# Antibody Fv variants against an IraD/Gp25-like domain-containing protein

The target was an IraD/Gp25-like domain-containing protein from bacteria.

Target sequence: MVAEDESIRQAILLLISTVPGERVMRPSYGCLLHRLIFSPNDDTTAGLAIHYVRQALERWEPRIDILKIDAGRNETDPGRLDVSLAYRVRATLRTDELIIPVRLTDEVPA

Starting heavy (HC) and light (LC) chains, each numbered sequentially: VH: QVQLQESGPGLVKPSQTLSLTCSFSGFSLSTGELAVGWIRQPSGKGLEWLAHISWRGKEQYNPSLKSRLTISKDTSKNQVSLKITSVTAADTAVYFCARRVIILQTFDSWGQGTLVTVSS VL: DIQMTQSTSSLSASVGDRVTITCRASQSIESGLNWYQQKPGKAVKLLIYWAYLLHSGVPSRFSGSGSGTDYTLTISSLQQEDFATYFCQQTHRRPFTFGQGTKLEIK

This is the structural model for those sequences.
């Protein structure tokens, strides 16, 4: 029962963290979040993050309904954008939420 | 399959320069937001991050060792190299290379490590 | 530098046990913490990132929790292949620092 929901959760995390071209067998598989590196941490970047996550999920994760995607600057780390995703597993009708932290700079501060 | 493999000299005399090469496959440093880095583990001690170099060629070094470290990449050969100058017994360790995923702040794939001993 | 402390260097357990490994940071790292598994002669494996997110292919018996300075890796039902050394690593500030490791041994 929980195993299918956990499998889907792991698939979402893999998808969002994969850069297209990384997987030899599926070169278009992945998420374009990497395009946001070096972007200012503002509402436009948050909107793009929402767009890229939605695009990846709609293409590659058919087992869910997307309930909400939001994104916002982390309260204490200006280089971090937090993407929140709420979804429903179609087969079980259970919902889940994820927060995916995204680094917008090429490195963490010293 | 992402794979990384370290190669190095095994034994290095004090005051010499230690050279290490990481050969990797299953990804490239020509695109994306990936980096390859070096982490070492002295015997009986913890892991110590040394350096990494990004797909854009940006180099980052552990400040405590920066004066002795040089990292470089050869994108066409899928290789990253590390040099450590003026080695001492304190540089005896297992040396790992690992892929860094910058946007997630992880070292998600590691080599098996290579032992380097600094001894007369 | 942020110091990472794993107070237990060695832990004995049996297959089927629930095991908890702790990690403490010298200052808040705001969930910027990864867990790794190390076995002799094998590549180090990423288990958990951002304190609680399971890396692809990692069994669901592994979980992470914590916030601020205190973090925990839990194995809910220990398997034979889980005997290894476990390291935490903060990724909040450079240089990226690791705990000294907790070796999980067969009882």
């Amino acid at each position: 029962m929980v195993a299918e929901d956990e499998s889907i959760r792991q698939a979402i995390l893999l998808l969002i963290s994969t850069v297209p071209g990384e997987r030899v067998m599926r070169p278009s598989y992945g998420c374009l979040l990497h395009r946001l590196i070096f972007s200012p941490n503002d509402d436009t970047t948050a909107g793009l993050a929402i767009h890229y996550v939605r695009q990846a999920l709609e293409r590659w994760e058919p087992r869910i309904d997307i309930l909400k995607i939001d994104a916002g600057r982390n309260e204490t780390d200006p280089g971090r954008l937090d993407v929140s995703l709420a979804y429903r597993v179609r087969a079980t009708l259970r919902t889940d939420e994820l927060i995916i932290p995204v680094r917008l700079t090429d490195e963490v501060p010293a | 399959q992402v794979q990384l493999q370290e190669s190095g000299p095994g034994l290095v005399k004090p005051s010499q320069t230690l050279s290490l090469t990481c050969s990797f496959s299953g990804f490239s440093l020509s695109t994306g937001e990936l980096a390859v880095g070096w982490i070492r583990q002295p015997s009986g001690k913890g892991l110590e991050w040394l350096a990494h170099i990004s797909w854009r060629g940006k180099e980052q070094y552990n400040p405590s060792l920066k004066s002795r470290l040089t990292i470089s990449k050869d994108t066409s050969k899928n290789q990253v190299s590390l040099k450590i100058t003026s080695v001492t017994a304190a540089d005896t360790a297992v040396y790992f290379c690992a892929r860094r995923v910058i946007i997630l702040q992880t070292f998600d794939s590691w080599g098996q490590g290579t032992l380097v001993t600094v001894s007369s | 530098d942020i110091q990472m402390t794993q107070s237990t260097s060695s832990l004995s357990a049996s297959v089927g046990d629930r095991v908890t490994i702790t990690c403490r940071a010298s200052q808040s790292i705001e969930s910027g913490l990864n867990w790794y598994q190390q076995k002799p002669g094998k590549a180090v494996k990423l288990l958990i990132y951002w304190a609680y997110l399971l890396h692809s292919g990692v069994p669901s018996r592994f979980s992470g929790s914590g916030s601020g300075t205190d973090y925990t890796l839990t194995i809910s039902s220990l398997q034979q292949e889980d005997f290894a050394t476990y390291f935490c690593q903060q990724t909040h500030r450079r240089p990226f620092t690791f705990g000294q490791g907790t070796k999980l041994e067969i009882k």

All structures and effects described here came from computational prediction, not from measurement.

## Step 1: HC L34K + LC Y52I

HC L34 in CDR-H1 became lysine and LC Y52 in CDR-L2 isoleucine. Their original contacts were unknown because the starting design could not be placed reliably. Against the target, the variant was predicted to perform on par with the start, which remained the working design. HC K34 formed a salt bridge with target E22 and LC I52 grazed target R9, without evident benefit.

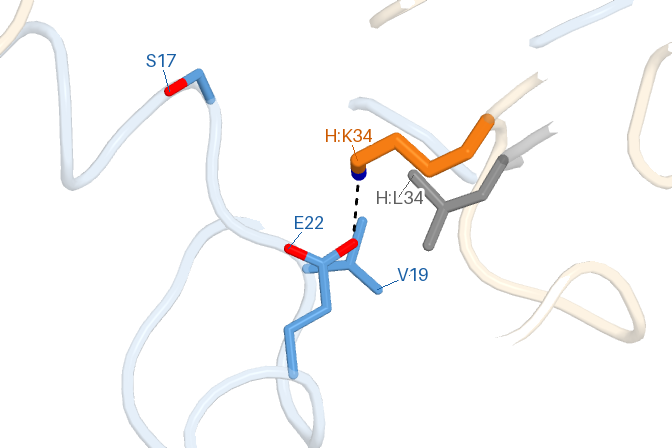
HC L34K near target S17, V19 and E22, with the old side chain gray, the new one orange and target residues blue. Dashes in these pictures mark polar contacts in a single prediction; a bond that most other predictions lack is treated as absent in the text.

## Step 2: LC Y49N + LC L54V

Framework residue LC Y49 and CDR-L2 residue LC L54, neither with assignable contacts, were shortened. With both mutations introduced, predicted affinity held steady, and the start was retained. LC V54 rested against target Q10, while LC N49 found no consistent partner.

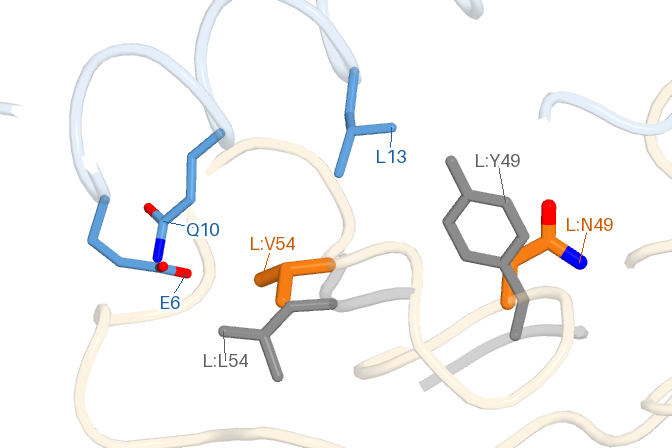
LC Y49N + LC L54V with target E6, Q10 and L13.

## Step 3: HC I103F + LC R94A

HC I103 in CDR-H3 became aromatic and LC R94 in CDR-L3 lost its long charged side chain; neither had defined contacts. The variant behaved as an improved binder in the model and became the working design. HC F103 packed against target S17, L33 and H34, and LC A94 shared a backbone hydrogen bond with target P109. The ring plausibly anchored CDR-H3, although either mutation could have contributed.

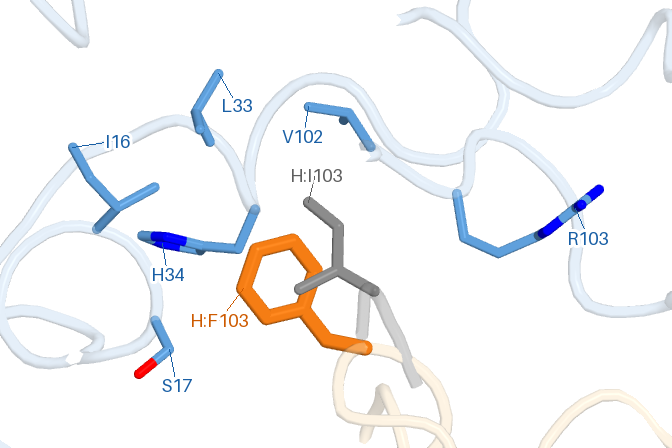
HC I103F with target S17, L33 and H34.

## Step 4: HC Q105Y + LC R93S

HC Q105 in CDR-H3 had only brushed target R103 and V108. LC R93 in CDR-L3 had engaged target T76 by a hydrogen bond, D77 by a salt bridge, and P109 and A110 by packing. Predicted binding suffered greatly. No reliable pose emerged, perhaps because serine lacked arginine's reach and charge, though the added tyrosine may also have interfered.

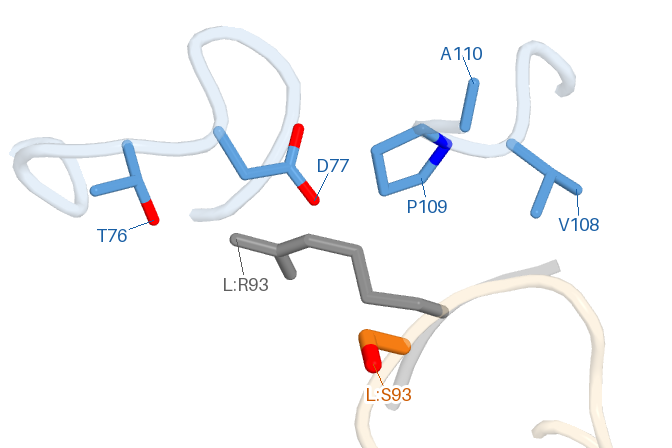
LC R93S with target T76, D77, P109 and A110.

## Step 5: HC K58N + HC F103T

HC K58 in CDR-H2 had lain against target D106 and formed a salt bridge with E107, while HC F103 had covered target S17, L33 and H34. The variant was predicted to perform worse than the working design. Its placement was uncertain; losing the charge pair, the ring or both was probably responsible.

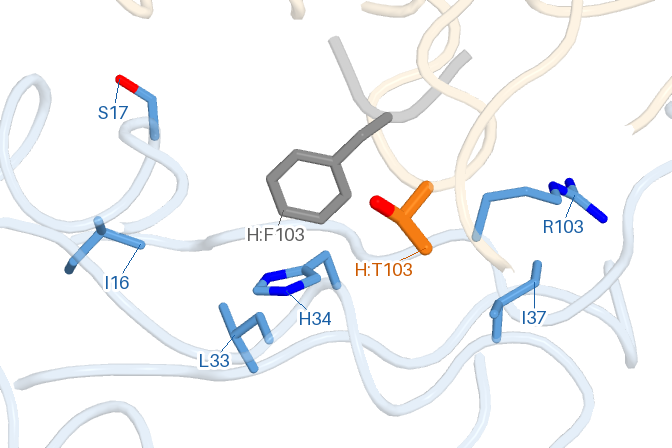
HC F103T with target S17, L33 and H34.

## Step 6: HC I102Y + LC E30Y

HC I102 in CDR-H3 had touched target D106. LC E30 in CDR-L1 had paired with target R80 while sitting near the like-charged D82. With two tyrosines introduced, computed affinity fell. Contacts could not be assigned, but added bulk or the lost salt bridge may have outweighed any relief of repulsion.

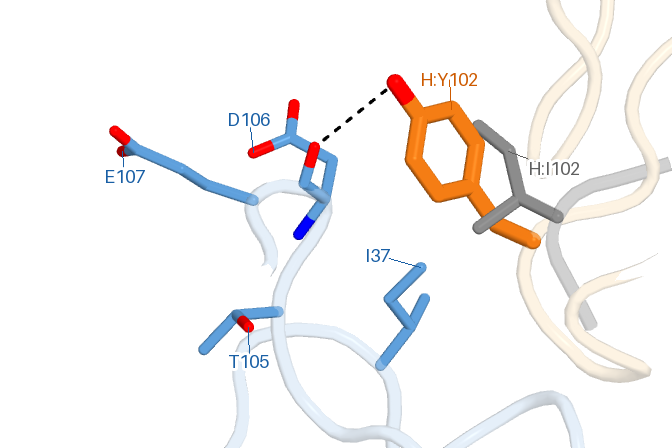
HC I102Y with target I37, T105 and D106.

## Step 7: HC Q60N + HC I102K

HC Q60 in CDR-H2 had contacted target E107 and hydrogen-bonded to the V108 backbone, and HC I102 had adjoined target D106. The variant behaved as a compromised binder in the prediction. No dependable pose supported a new lysine salt bridge, and asparagine may have been too short to keep the hydrogen bond.

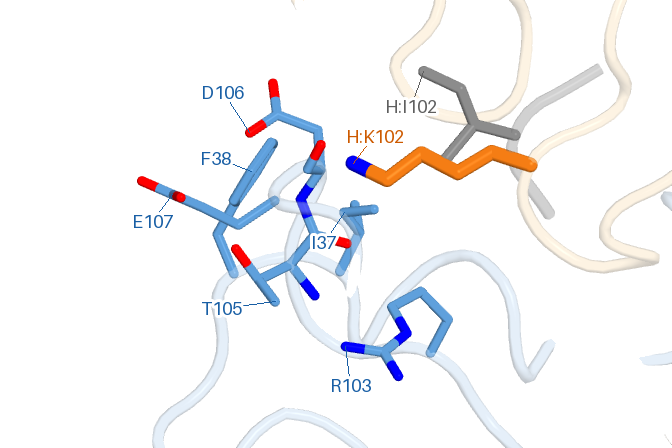
HC I102K with target I37, R103 and D106.

## Step 8: HC F103I + LC L53V

Beta-branched residues replaced HC F103, which had met target S17, L33 and H34, and CDR-L2 residue LC L53, which had met target L13 and L14. Modelled binding suffered. The complex was poorly defined, consistent with reduced nonpolar packing at either site.

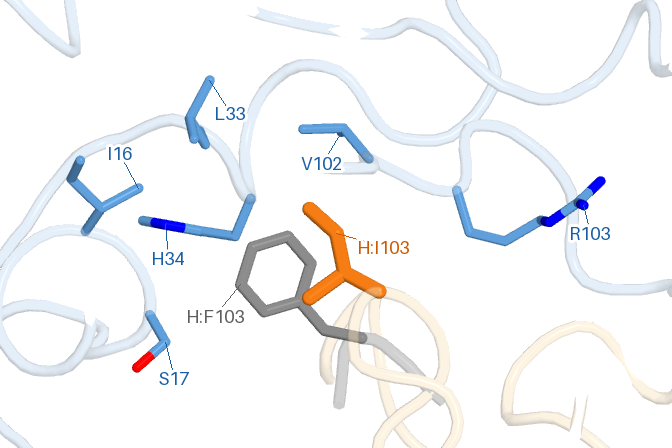
HC F103I with target S17, L33 and H34.

## Step 9: HC Q60F + HC L104I

HC Q60 had hydrogen-bonded to the target V108 backbone, and HC L104 in CDR-H3 had leaned on target S17. Against the target, the modelled variant performed worse than the working design. It had no settled orientation. Phenylalanine could not supply glutamine's hydrogen bond, and altered branching at HC 104 may have added to the cost.

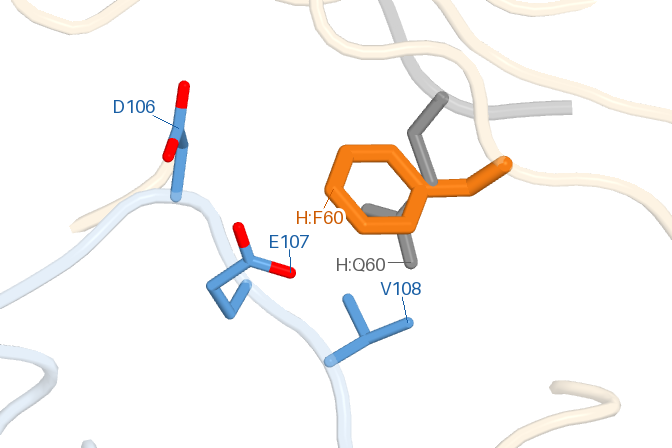
HC Q60F with target D106, E107 and V108.

## Step 10: HC R56I + LC H92I

HC R56 in CDR-H2 had packed against target F38 and formed a salt bridge with D106; LC H92 in CDR-L3 had hydrogen-bonded to target R80. With both isoleucines introduced, predicted affinity fell. The new contacts were unresolved, but isoleucine could replace neither polar interaction, a likely cause.

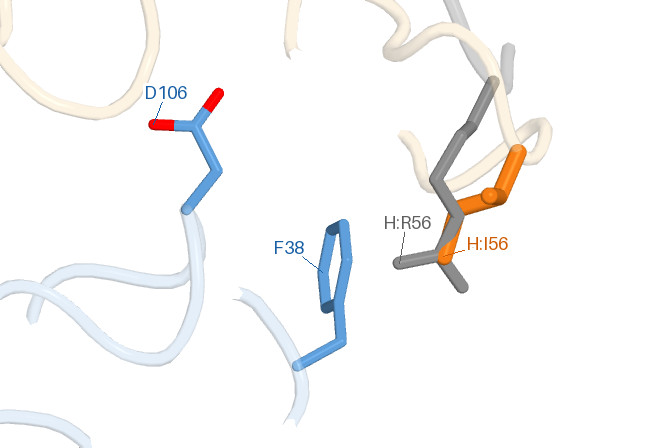
HC R56I with target F38 and D106.

## Step 11: HC F103L

HC F103, which had sat against target S17, L33 and H34, was mutated alone. The variant behaved as a severely compromised binder in the model. It could not be positioned reliably, suggesting that hydrophobicity was insufficient and that this site favored a broad, flat ring.

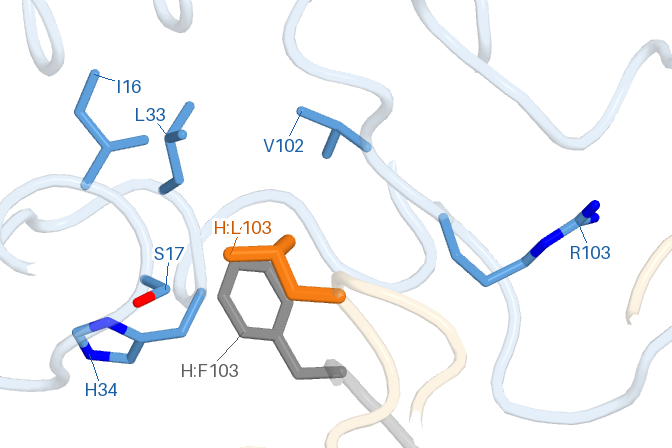
HC F103L with target S17, L33 and H34.

## Step 12: HC S54K + HC R56M

Both CDR-H2 residues had held target D106, HC S54 by a hydrogen bond and HC R56 by a salt bridge; the arginine had also touched target F38. Predicted binding suffered badly. No trustworthy pose remained, so a nearby lysine apparently could not stand in for the original pair.

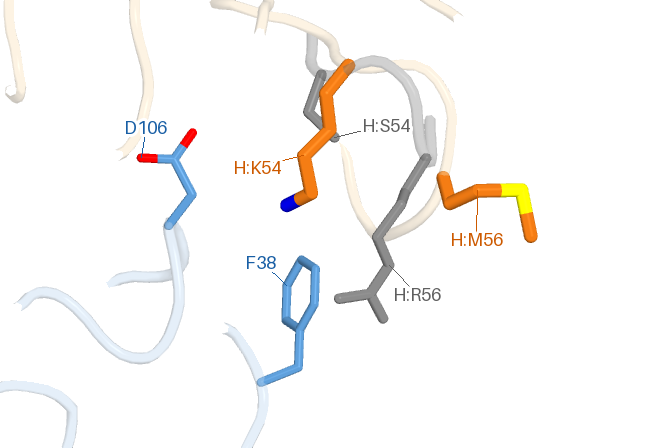
HC S54K + HC R56M with target F38 and D106.

## Step 13: LC L53P

LC L53 had packed against target L13 and L14. The proline variant was predicted to perform far better than the working design and replaced it. LC P53 kept both partners. Elsewhere, HC I102 reached target I37, LC Y49 reached target S17, and LC Y52 gained a backbone hydrogen bond to target Q10. A compact residue may have let CDR-L2 seat more closely, possibly aided by proline's rigidity.

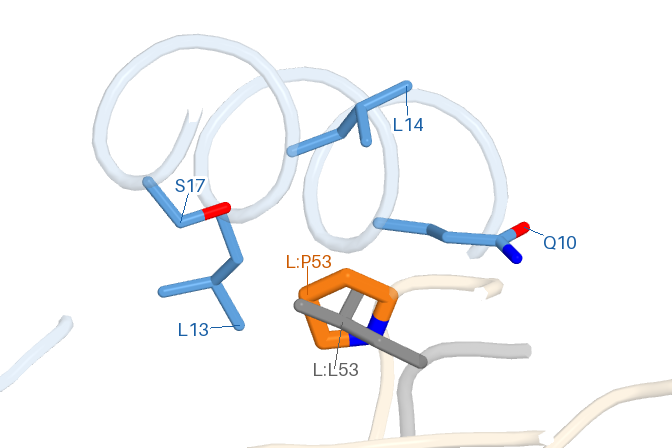
LC L53P with target Q10, L13, L14 and S17.

## Step 14: HC G32P + LC G32L

Neither glycine, in CDR-H1 or CDR-L1, had consistently touched the target. With both replaced, predicted affinity rose, and the pair was carried forward. LC L32 and LC W50 now met target P101, HC F103 reached target V102, and HC I102 gained contact with target R103 as HC Q105 lost it. HC P32 still had no stable partner. New nonpolar packing, a stiffer CDR-H1 or both could explain the gain.

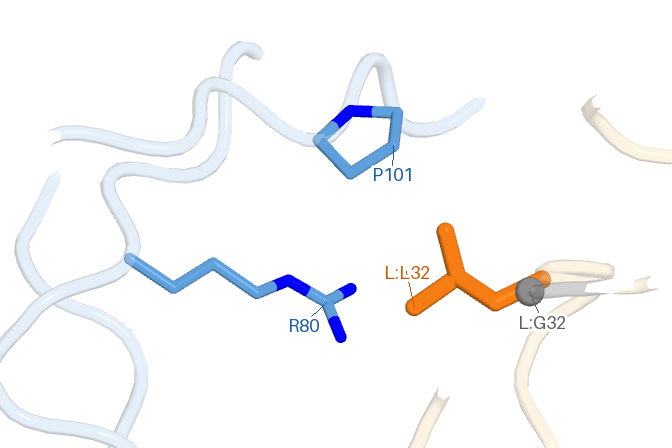
LC G32L with target R80 and P101.

## Step 15: HC F103I + LC P53L

HC F103, then contacting target L33, H34 and V102, and LC P53, contacting target L13 and L14, were returned to their starting identities. The variant behaved as a much poorer binder in the model. HC I103 lost target H34. LC L53 kept its partners and added target Q10, against which LC Y52 no longer packed. Steps 11 and 13 suggested that both reversions contributed.

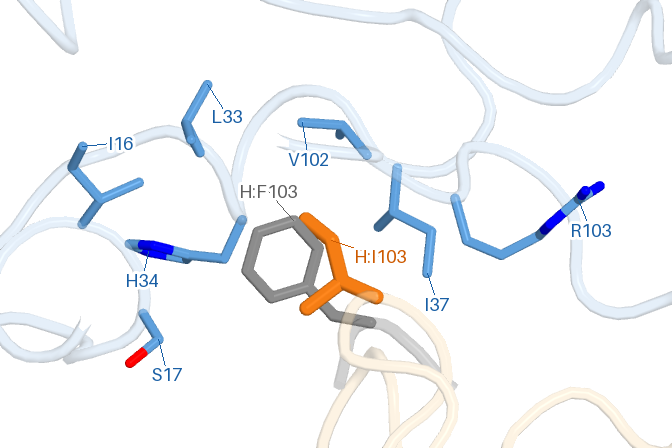
HC F103I with target L33, H34 and V102.

## Step 16: HC S54H + LC P53S

HC S54 had hydrogen-bonded to target D106, and LC P53 had spanned target L13 and L14. Computed binding suffered. HC H54 touched target F38 and D106 without that hydrogen bond, HC R56 lost its salt bridge, and LC S53 retained only target L13. Either the disturbed polar network or a hydroxyl beside the target leucines may have been responsible.

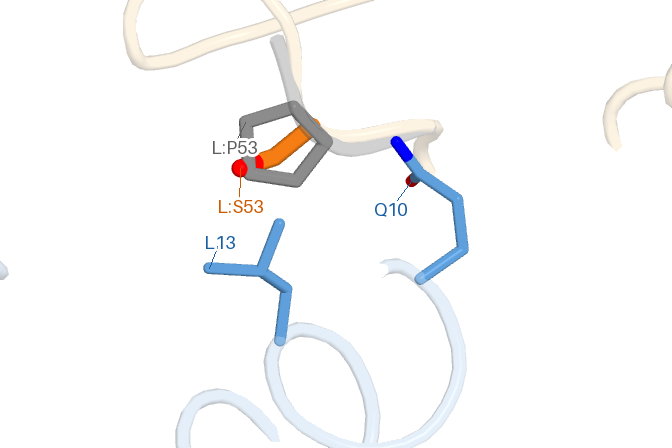
LC P53S with target Q10 and L13, the old binder superimposed on the new pose.

## Step 17: HC R56L + LC F96W

HC R56 had engaged target F38 and D106, and LC F96 in CDR-L3 had rested on target V108. The variant was predicted to perform far worse than the working design. HC L56 kept only target F38, LC W96 merely grazed target D106, and HC S54 lost its hydrogen bond. New contacts, including a hydrogen bond from HC H52 to target D106, apparently could not compensate.

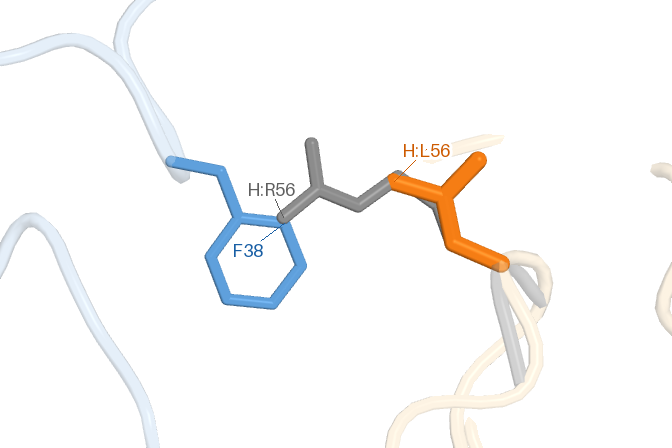
HC R56L with target F38, the old binder superimposed on the new pose.

## Step 18: LC Y52W + LC P53A

LC Y52 had lain along target R9, Q10 and L13, and LC P53 against target L13 and L14. With both mutations introduced, predicted affinity held steady, and the working design was kept. LC W52 preserved the backbone hydrogen bond to target Q10 and packed against target L13 and L98; LC A53 touched only target L13. Alanine may have been adequate, or tryptophan may have offset its cost.

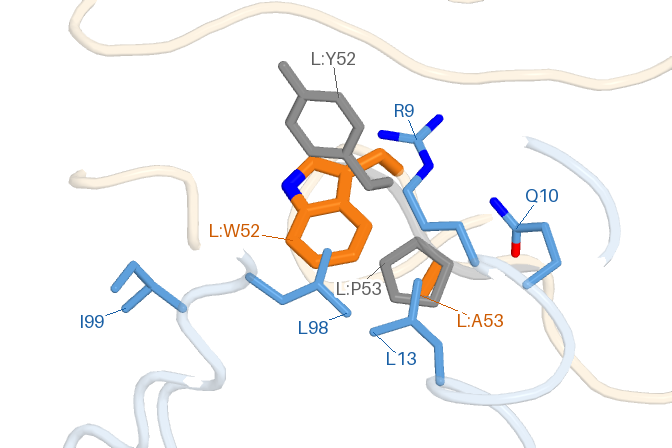
LC Y52W + LC P53A with target Q10, L13 and L98, the old binder superimposed on the new pose.

## Final design and target preferences

The best design carried HC G32P + HC I103F + LC G32L + LC L53P + LC R94A and was predicted to bind far better than the start.

Final sequence: VH: QVQLQESGPGLVKPSQTLSLTCSFSGFSLSTPELAVGWIRQPSGKGLEWLAHISWRGKEQYNPSLKSRLTISKDTSKNQVSLKITSVTAADTAVYFCARRVIFLQTFDSWGQGTLVTVSS VL: DIQMTQSTSSLSASVGDRVTITCRASQSIESLLNWYQQKPGKAVKLLIYWAYPLHSGVPSRFSGSGSGTDYTLTISSLQQEDFATYFCQQTHRAPFTFGQGTKLEIK

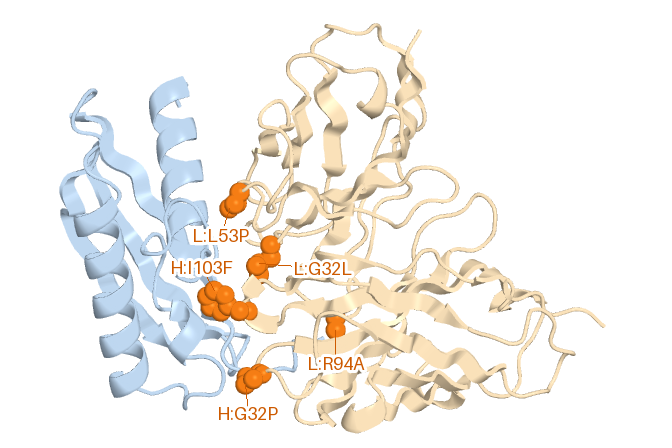
The final complex, with the target pale blue, the binder pale orange and side chains differing from the start as orange spheres.

The predictions most clearly favored phenylalanine at HC 103, against target L33, H34 and V102, and a compact nonpolar residue, notably proline, at LC 53, against target L13 and L14. Aromatic LC Y49, W50 and Y52 supplied further packing, as did LC L32 on target P101.

On the less direct evidence of paired mutations, they also favored polar partners for the target's acidic tail: HC S54 and R56 for target D106, HC K58 for target E107, and HC Q60 for the target V108 backbone. LC R93, A94 and F96 held the tail's end. The predictions argued against aliphatic replacements at HC 103 and, more tentatively, against enlarging HC S54, removing those positive charges, or placing tyrosine or lysine at HC 102.